A nanobody against integration host factor subunit alpha

A protein surface that mixes hydrocarbon with charge sets its partner two tasks: to shield the nonpolar groups from water, and to leave the charged ones either solvated or paired. The site considered here, on the alpha subunit of bacterial integration host factor, is of this kind. Its helices present aliphatic and aromatic side chains among carboxylates, and a neighbouring strand offers backbone groups and a lysine.

Target sequence: MTLTKAELADILVDKVSNVTKNDAKEIVELFFEEIRSTLASGEEIKISGFGNFQLRDKPQRPGRNPKTGEEVPITARRVVTFHASQKLKSMVEHYYDKQR

Starting nanobody: QVQLVESGGGLVRTGGSLRLSCAASGSISITSLFKWYRQAPGLQREWIATILYRGFLIYASSVEGRFTGSRENEETVYLYLNNLEPEDTAVYYCEVRSYRERKSYWGQGTQVTVSS

In silico complex, binder last:
């Protein structure tokens, strides 16, 4: 089962006292909106104990239309990458070991 | 009606530390967020950190590890500046964004000066 934003909101209501479901939904949405808008503005993000989101600029490079054979350059672009923290990597490794 | 007051700035030597605070007047929703920025003379305003519900924190990579934010309550946030360098000299600003109102409020800023 894949964790969803709706399930995150349910976890918030369960784990944190005095939070309504509507407030939890807004908090979850705000969290991801802030990450999106910050990255879109050109800023990289670090979340302690979780990882960082980095921006990488990829240059224009040659390409070719596979149907016609004509040159069609692949345009320069900016991409987002995620790098897990050591804490996150260790937790994933520990759970894997327990399943043995 | 909604005012932000930053405080805690001052003159400090290289390697020193400061605690900045930002206090909002009026009613602030738990879905509001606070942001810290700085602006050195002649430069563009630089984002430092975003402080969300219950003090969840997102940092600019340039200051991660040296600067730490916290949220005391819905109306007050702090920024701890550690291992300060002359390059950290700037006016530090606080912004609160009300997501529900789609509106931002800004403080007047607090000066931080780091001497070599």
């Amino acid at each position: 089962m894949t964790l969803t934003k709706a399930e995150l909101a349910d976890i918030l209501v369960d784990k944190v006292s005095n939070v309504t479901k509507n407030d939890a939904k807004e908090i979850v949405e705000l969290f991801f909106e802030e990450i999106r808008s910050t990255l879109a503005s050109g800023e990289e993000i670090k979340i302690s104990g979780f990882g960082n989101f980095q921006l990488r600029d990829k240059p224009q490079r040659p390409g070719r239309n596979p149907k016609t054979g004509e040159e069609v350059p692949i345009t320069a672009r900016r991409v987002v990458t995620f790098h897990a923290s050591q804490k996150l990597k260790s937790m994933v490794e520990h759970y894997y070991d327990k399943q043995r | 009606q909604v005012q932000l007051v930053e405080s805690g700035g001052g003159l400090v030597r290289t390697g020193g530390s400061l605690r900045l605070s930002c206090a909002a007047s009026g009613s602030i929703s738990i879905t509001s967020l606070f942001k810290w920025y700085r602006q050195a003379p002649g430069l563009q305003r630089e984002w430092i950190a975003t402080i969300l519900y219950r003090g969840f924190l997102i940092y600019a990579s340039s200051v991660e590890g040296r600067f730490t934010g916290s949220r005391e309550n819905e109306e007050t946030v702090y920024l701890y500046l550690n291992n300060l360098e002359p390059e950290d000299t700037a006016v530090y600003y606080c912004e609160v964004r009300s997501y529900r109102e789609r509106k931002s409020y800004w403080g007047q800023g607090t000066q931080v000066t780091v001497s070599s």

Every structure and outcome described here is computed, and none rests on measurement. Numbering is sequential along each chain and follows no antibody scheme. Target residues are always identified as such; all others belong to the nanobody.

In the starting model, CDR1 lies along a helix, where Lys35 forms a salt bridge with target Glu34. CDR2 covers nonpolar side chains and reaches the strand, while Arg100 of CDR3 pairs with target Asp23 and Glu26. From the framework, Trp47 rests against target Thr38 and Glu43, and Glu64 pairs with target Lys46. Each candidate is made from, and compared with, the best design so far, called the incumbent.

The first candidate carries Tyr99Leu in CDR3, where the tyrosine lies against target Leu30. For this mutation, the model expects binding to fall, and the starting design stays. No reliable pose emerges, but the position may prefer a side chain with some polar character, given the acidic surface nearby.

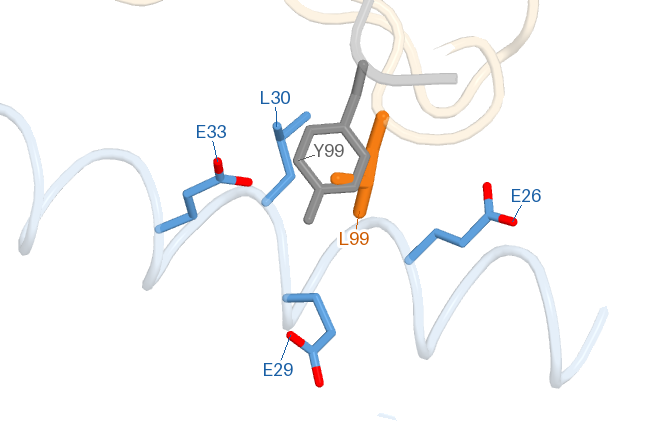
Tyr99Leu beside target Glu26, Glu29, Leu30 and Glu33, with the old side chain gray, the new one orange and target residues blue. In every panel, a dashed line is a polar contact in that particular model; only those that persist from model to model count as bonds in the text.

The next candidate combines Leu33Phe in CDR1 with Thr50Val, Leu52Tyr and Tyr53Gln in CDR2. Between them, the original residues cover target Val19, Ile27, Leu30, Phe31 and Glu34. The predicted consequence is greatly weakened binding, and the set is dropped. The complex cannot be modelled with confidence. Two new rings may crowd the helix, though no single mutation can be blamed.

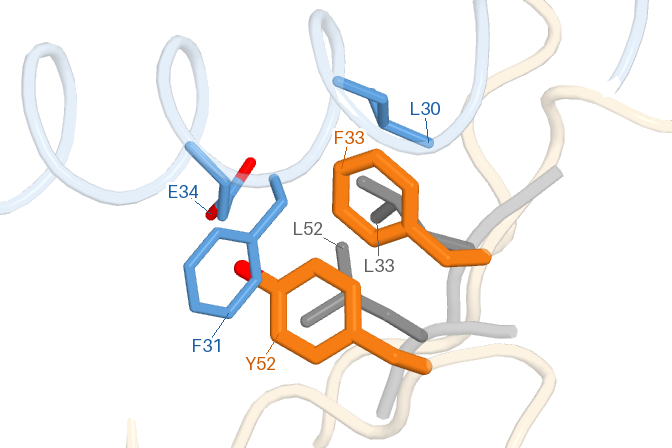
Leu52Tyr and Leu33Phe, overlaid on the earlier pose, with target Leu30, Phe31 and Glu34.

Thr31Leu replaces a small polar CDR1 residue that touches target Glu26. Against the incumbent, it likely loses on binding, and the candidate is set aside. Without a trustworthy pose, the cause remains open.

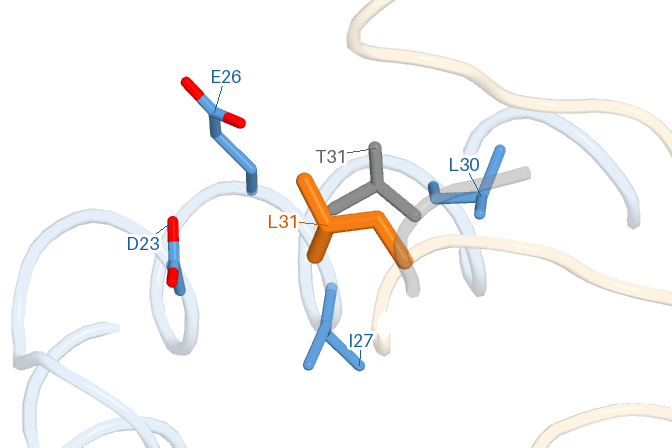
Thr31Leu with target Asp23, Glu26, Ile27 and Leu30.

Tyr53Phe removes the hydroxyl from a CDR2 ring that rests on target Val19 and Ile27. Given this mutation, the model would expect essentially unaltered binding, so tyrosine stays. Phenylalanine keeps both contacts and adds target Val16, which suggests that the hydroxyl contributes little on this aliphatic patch.

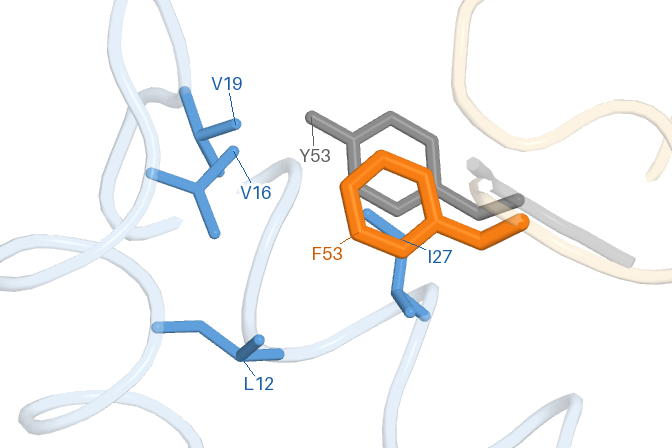
Tyr53Phe with target Leu12, Val16, Val19 and Ile27.

Ile58Met alters a CDR2 residue that meets target Ile45 on the strand. The methionine form is predicted to perform better than the incumbent and takes its place. Met58 keeps that contact and also reaches target Phe31, Ile35 and Ile47, although Thr50 eases away from target Glu34. A longer, unbranched and flexible chain probably fits further into the nonpolar space between helix and strand.

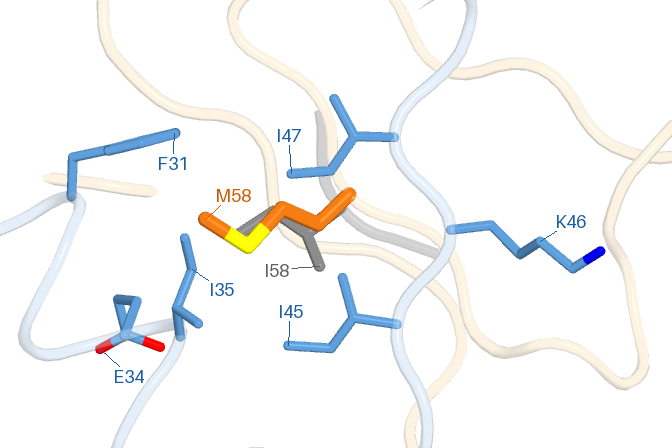
Ile58Met with target Phe31, Ile35, Ile45 and Ile47.

Leu57Ile shifts a branch point in the adjacent CDR2 residue, which only grazes target Lys46 and Ile47. For this mutation, the model expects binding to rise, and Ile57 joins Met58 in the incumbent. The contacts remain just as marginal and do not explain the gain. One possibility is that a beta-branched residue steadies the extended backbone here.

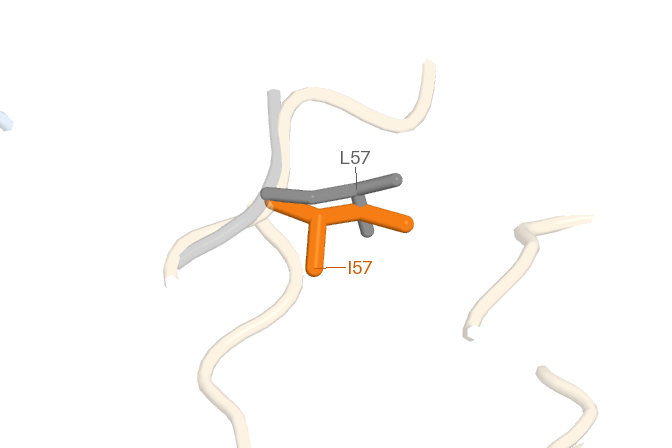
Leu57Ile, with no target residue near enough to be drawn.

Another candidate spans all three loops with Thr31Leu, Arg54Gly, Phe56Leu and Tyr99Lys. Beforehand, Thr31 touches target Glu26, Arg54 brushes target Val16 and Ser17, Phe56 lies against target Phe31 and Ile47, and Tyr99 meets target Leu30. The computed consequence is strengthened binding, and all four mutations are carried forward.

Leu31 now spans target Asp23 and Glu26, and Leu56 retains target Phe31. Gly54 only skims target Leu12 and Val16, as Lys99 does target Glu26. Met58 exchanges target Ile47 for target Glu34, while Arg100 loses its salt bridge to target Asp23 and its packing against target Glu26. Lysine may suit the acidic surroundings, but the credit cannot be divided. Since Thr31Leu alone is predicted to be harmful, either its effect depends on context or its companions outweigh it.

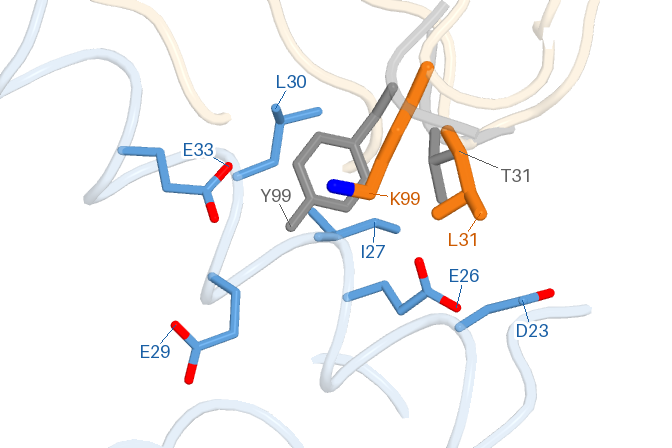
Thr31Leu and Tyr99Lys with target Asp23, Glu26, Leu30 and Glu33.

Lys99Arg exchanges one cation for another at the CDR3 position that just reaches target Glu26. Against the incumbent, it likely ties on binding, and lysine is kept. Arginine forms salt bridges with target Glu26 and Glu33, but such pairs may repay little more than the cost of shedding water and immobilizing a long side chain.

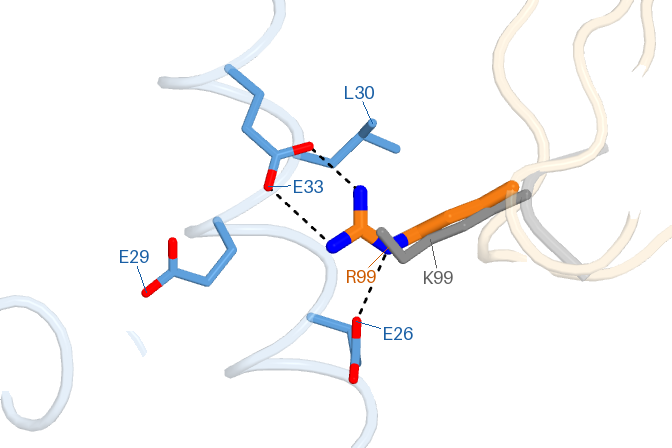
Lys99Arg with target Glu26, Glu29, Leu30 and Glu33.

Thr50Ile changes a CDR2 residue in glancing contact with target Glu34. Given this mutation, the model would expect sharply diminished binding, so threonine remains. Isoleucine packs against the glutamate, Met58 loses its own contact there, and Glu64 loses both packing and salt bridge with target Lys46. The added hydrocarbon plausibly crowds a carboxylate and shifts the nanobody enough to disturb the strand contacts.

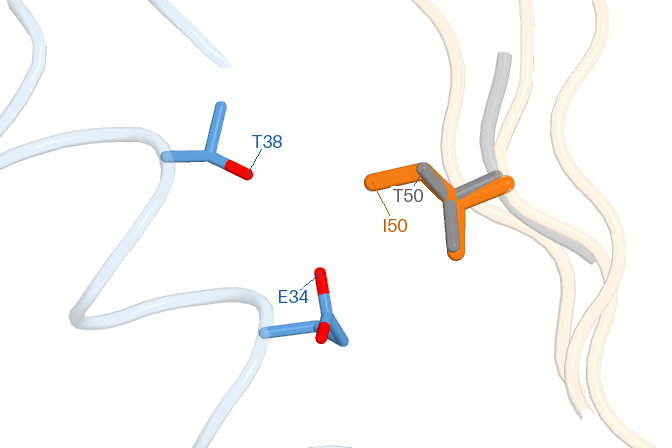
Thr50Ile with target Glu34 and Thr38.

Ile30Pro and Leu33Glu in CDR1 come together with Leu56Val and Tyr59His in CDR2. In the incumbent, Ile30 covers target Val19, Asp23 and Ile27, Leu33 meets target Glu34, Leu56 meets target Phe31, and Tyr59 shares a backbone hydrogen bond with target Lys46. This form is predicted to perform far worse than the incumbent and is discarded. Its placement is uncertain. Proline may distort the loop and Glu33 of the nanobody may repel target Glu34, but neither effect is isolated.

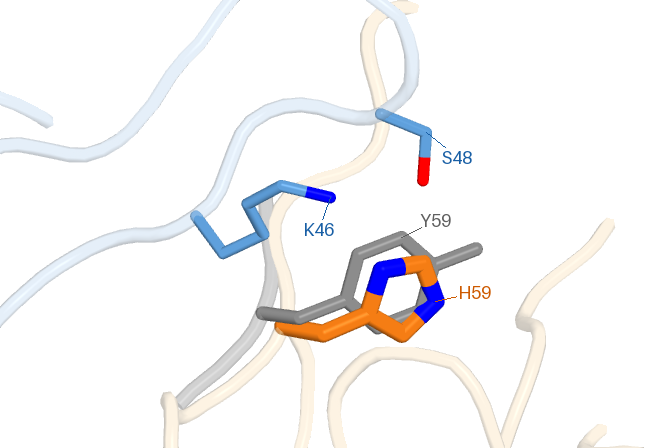
Tyr59His, overlaid on the earlier pose, with target Lys46 and Ser48.

Leu52Phe enlarges the CDR2 side chain that sits on target Leu30 and Phe31. For this mutation, the model expects binding to hold, and leucine stays. The ring keeps both partners and adds target Glu34. Elsewhere, Leu31 gains target Ile27, Met58 regains target Ile47, and Ser61 hydrogen bonds to target Glu44, but Tyr53 leaves target Val16, Val19 and Ile27. The gains and losses appear to cancel.

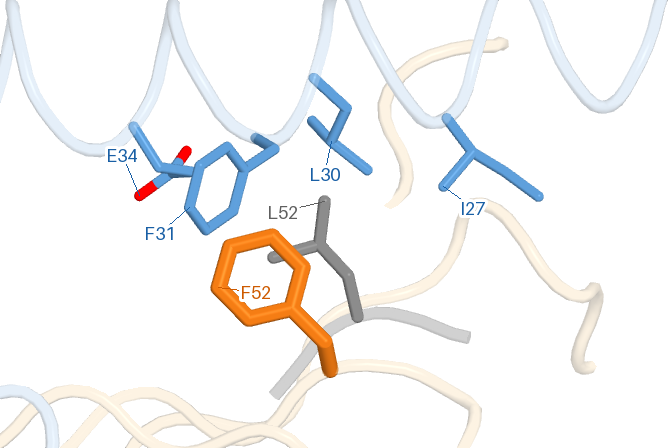
Leu52Phe with target Ile27, Leu30, Phe31 and Glu34.

Tyr59Glu puts a carboxylate on the CDR2 residue whose backbone bonds to that of target Lys46. The predicted consequence is preserved binding, and the incumbent stands. The hydrogen bond survives, and Ser61 gains packing and a backbone hydrogen bond with target Glu44. An interaction made through the main chain presumably depends little on which of these side chains is attached.

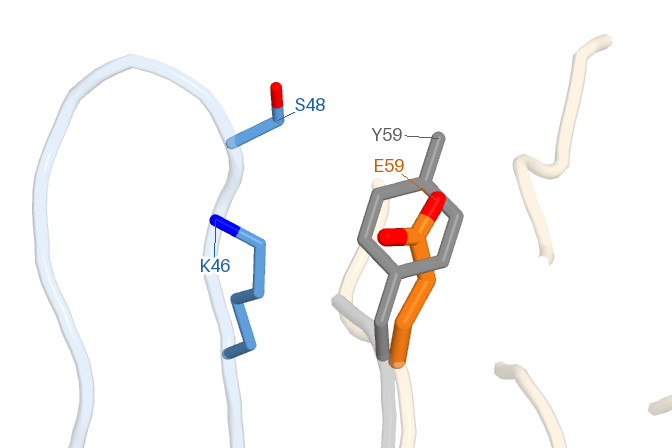
Tyr59Glu with target Lys46 and Ser48.

The following candidate joins Leu31Val and Leu33Ser in CDR1 to Gly54Arg in CDR2 and Arg97His in CDR3. The two leucines cover target Asp23, Glu26 and Glu34, whereas Gly54 only skims target Leu12 and Val16, and Arg97 just reaches target Glu34. Against the incumbent, the combination likely loses heavily on binding and is not retained.

Val31 keeps only target Glu26, and His97 has no lasting contact. Ser33 hydrogen bonds to target Glu34, and Arg54 to the backbone of target Ser17. Thr50 settles against target Glu34, and Arg100 forms salt bridges with target Asp23 and Glu26. These additions may fail to replace the surface that the leucines bury, although the four effects cannot be separated.

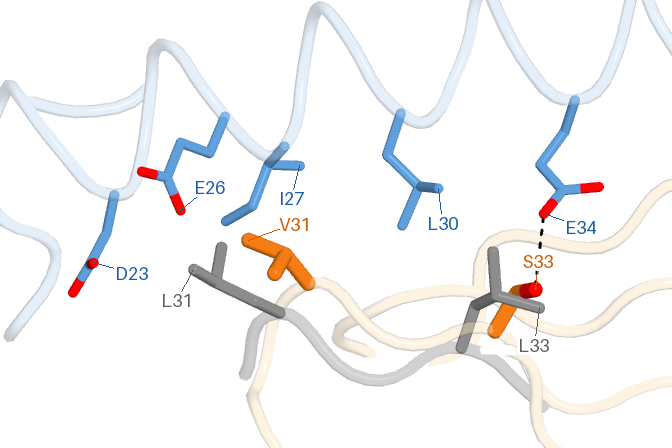
Leu31Val and Leu33Ser with target Asp23, Glu26, Leu30 and Glu34.

Leu52Arg brings a charge to the CDR2 position over target Leu30 and Phe31. Given this mutation, the model would expect greatly diminished binding, and leucine is kept. No dependable pose is found. Since phenylalanine is tolerated here, the likely difficulty is stripping water from a guanidinium group to set it against hydrocarbon.

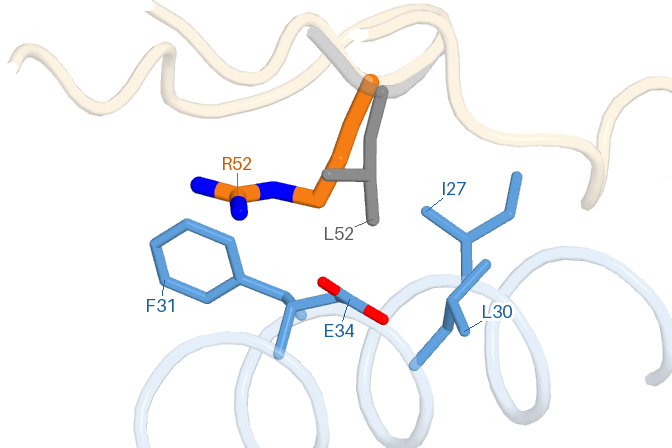
Leu52Arg, overlaid on the earlier pose, with target Ile27, Leu30, Phe31 and Glu34.

Lys99His places an imidazole in CDR3 where lysine grazes target Glu26. The histidine form is predicted to perform on a par with the incumbent, which stays. His99 rests on target Leu30, as the original tyrosine does. Lysine, arginine and histidine thus fare alike with different contacts, suggesting that no particular one is essential.

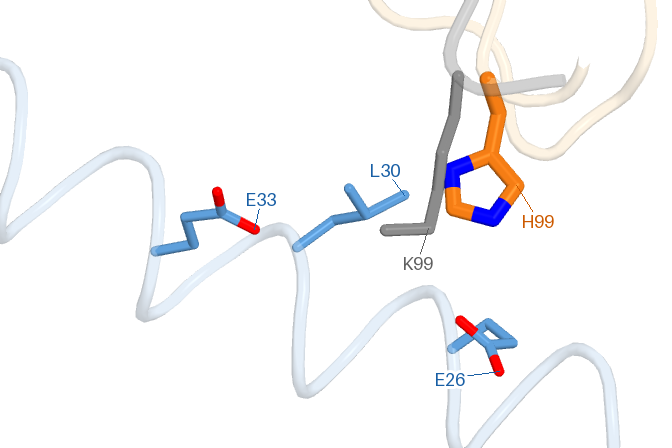
Lys99His with target Glu26, Leu30 and Glu33.

Leu31Tyr and Leu33Tyr in CDR1 are next combined with Leu52Asp and Tyr59His in CDR2. The three leucines lie along target Asp23, Glu26, Leu30, Phe31 and Glu34, and Tyr59 makes the backbone bond to target Lys46. The modelled consequence is severely weakened binding, and the set is rejected. No convincing complex results. Charge at position 52 is a reasonable suspect, as with arginine, but the other mutations may contribute.

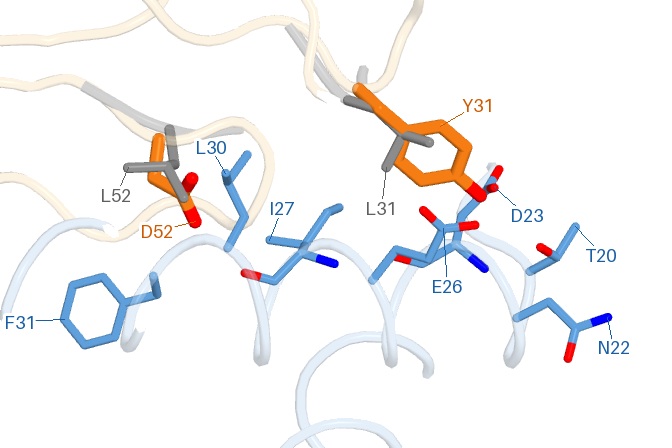
Leu31Tyr and Leu52Asp, overlaid on the earlier pose, with target Asp23, Glu26, Leu30 and Phe31.

Leu31Trp in CDR1 accompanies Leu52Tyr, Gly54Val and Leu56Trp in CDR2. Here the original leucines cover target Asp23, Glu26, Leu30 and Phe31, and the glycine lies just within reach of target Leu12 and Val16. For these mutations, the model expects binding to fall steeply, and none is adopted. The new contacts cannot be assigned reliably. Every replacement is larger, so cumulative crowding is plausible.

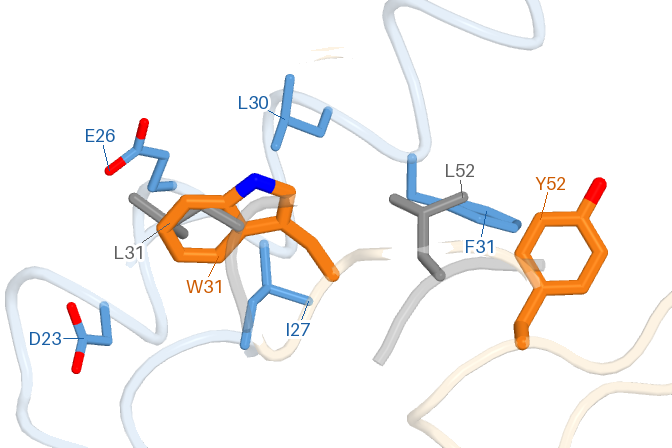
Leu31Trp and Leu52Tyr with target Asp23, Glu26, Leu30 and Phe31.

Met58Tyr substitutes a phenol for the CDR2 thioether lodged among target Phe31, Glu34, Ile35 and Ile45. Against the incumbent, it likely loses on binding by a wide margin, and methionine remains. The model settles on no clear pose. A space that accepts isoleucine and prefers methionine may be too confined for a rigid ring with a polar tip.

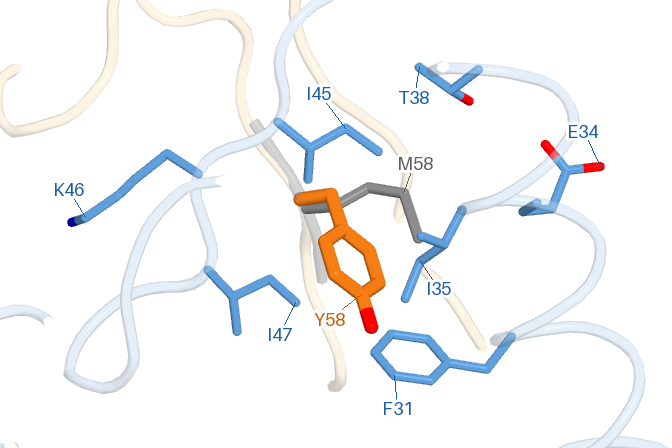
Met58Tyr, overlaid on the earlier pose, with target Phe31, Glu34, Ile35 and Ile45.

The best design overall carries Thr31Leu, Arg54Gly, Phe56Leu, Leu57Ile, Ile58Met and Tyr99Lys. It is predicted to bind far better than the starting nanobody, with moderate confidence in the modelled interface.

Final nanobody: QVQLVESGGGLVRTGGSLRLSCAASGSISILSLFKWYRQAPGLQREWIATILYGGLIMYASSVEGRFTGSRENEETVYLYLNNLEPEDTAVYYCEVRSKRERKSYWGQGTQVTVSS

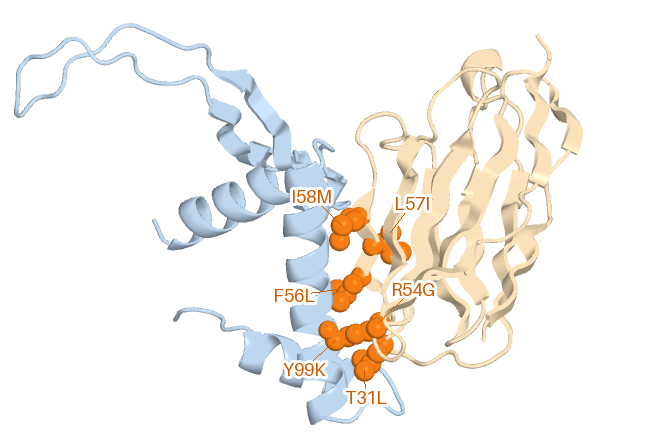
The whole final complex, with the target pale blue, the nanobody pale orange and the side chains that differ from the start as orange spheres.

The predictions favor a nonpolar CDR2 centred on target Phe31. Position 58 does best with flexible methionine, position 52 accepts leucine or phenylalanine, and Leu56 completes the cluster. An aromatic ring at 53 covers target Val16, Val19 and Ile27, and isoleucine is preferred to leucine at 57 despite scant contact. Around this centre, the favored design keeps aliphatic Ile30, Leu31 and Leu33 along the helix, though Leu31 succeeds only in combination. It also retains the Trp47 packing, the salt bridges from Lys35 to target Glu34 and from Glu64 to target Lys46, and the backbone hydrogen bond at 59, which tyrosine and glutamate both supply. Position 99 accommodates several polar or basic side chains.

The predictions disfavor charge at 52, isoleucine in place of the small, polar Thr50, tyrosine at 58, leucine at 99, and the introduction of several bulky rings at once. Added salt bridges and hydrogen bonds bring no dependable gain in predicted binding, whereas the clearest structural case for improvement is a closer nonpolar fit between the target's helix and strand.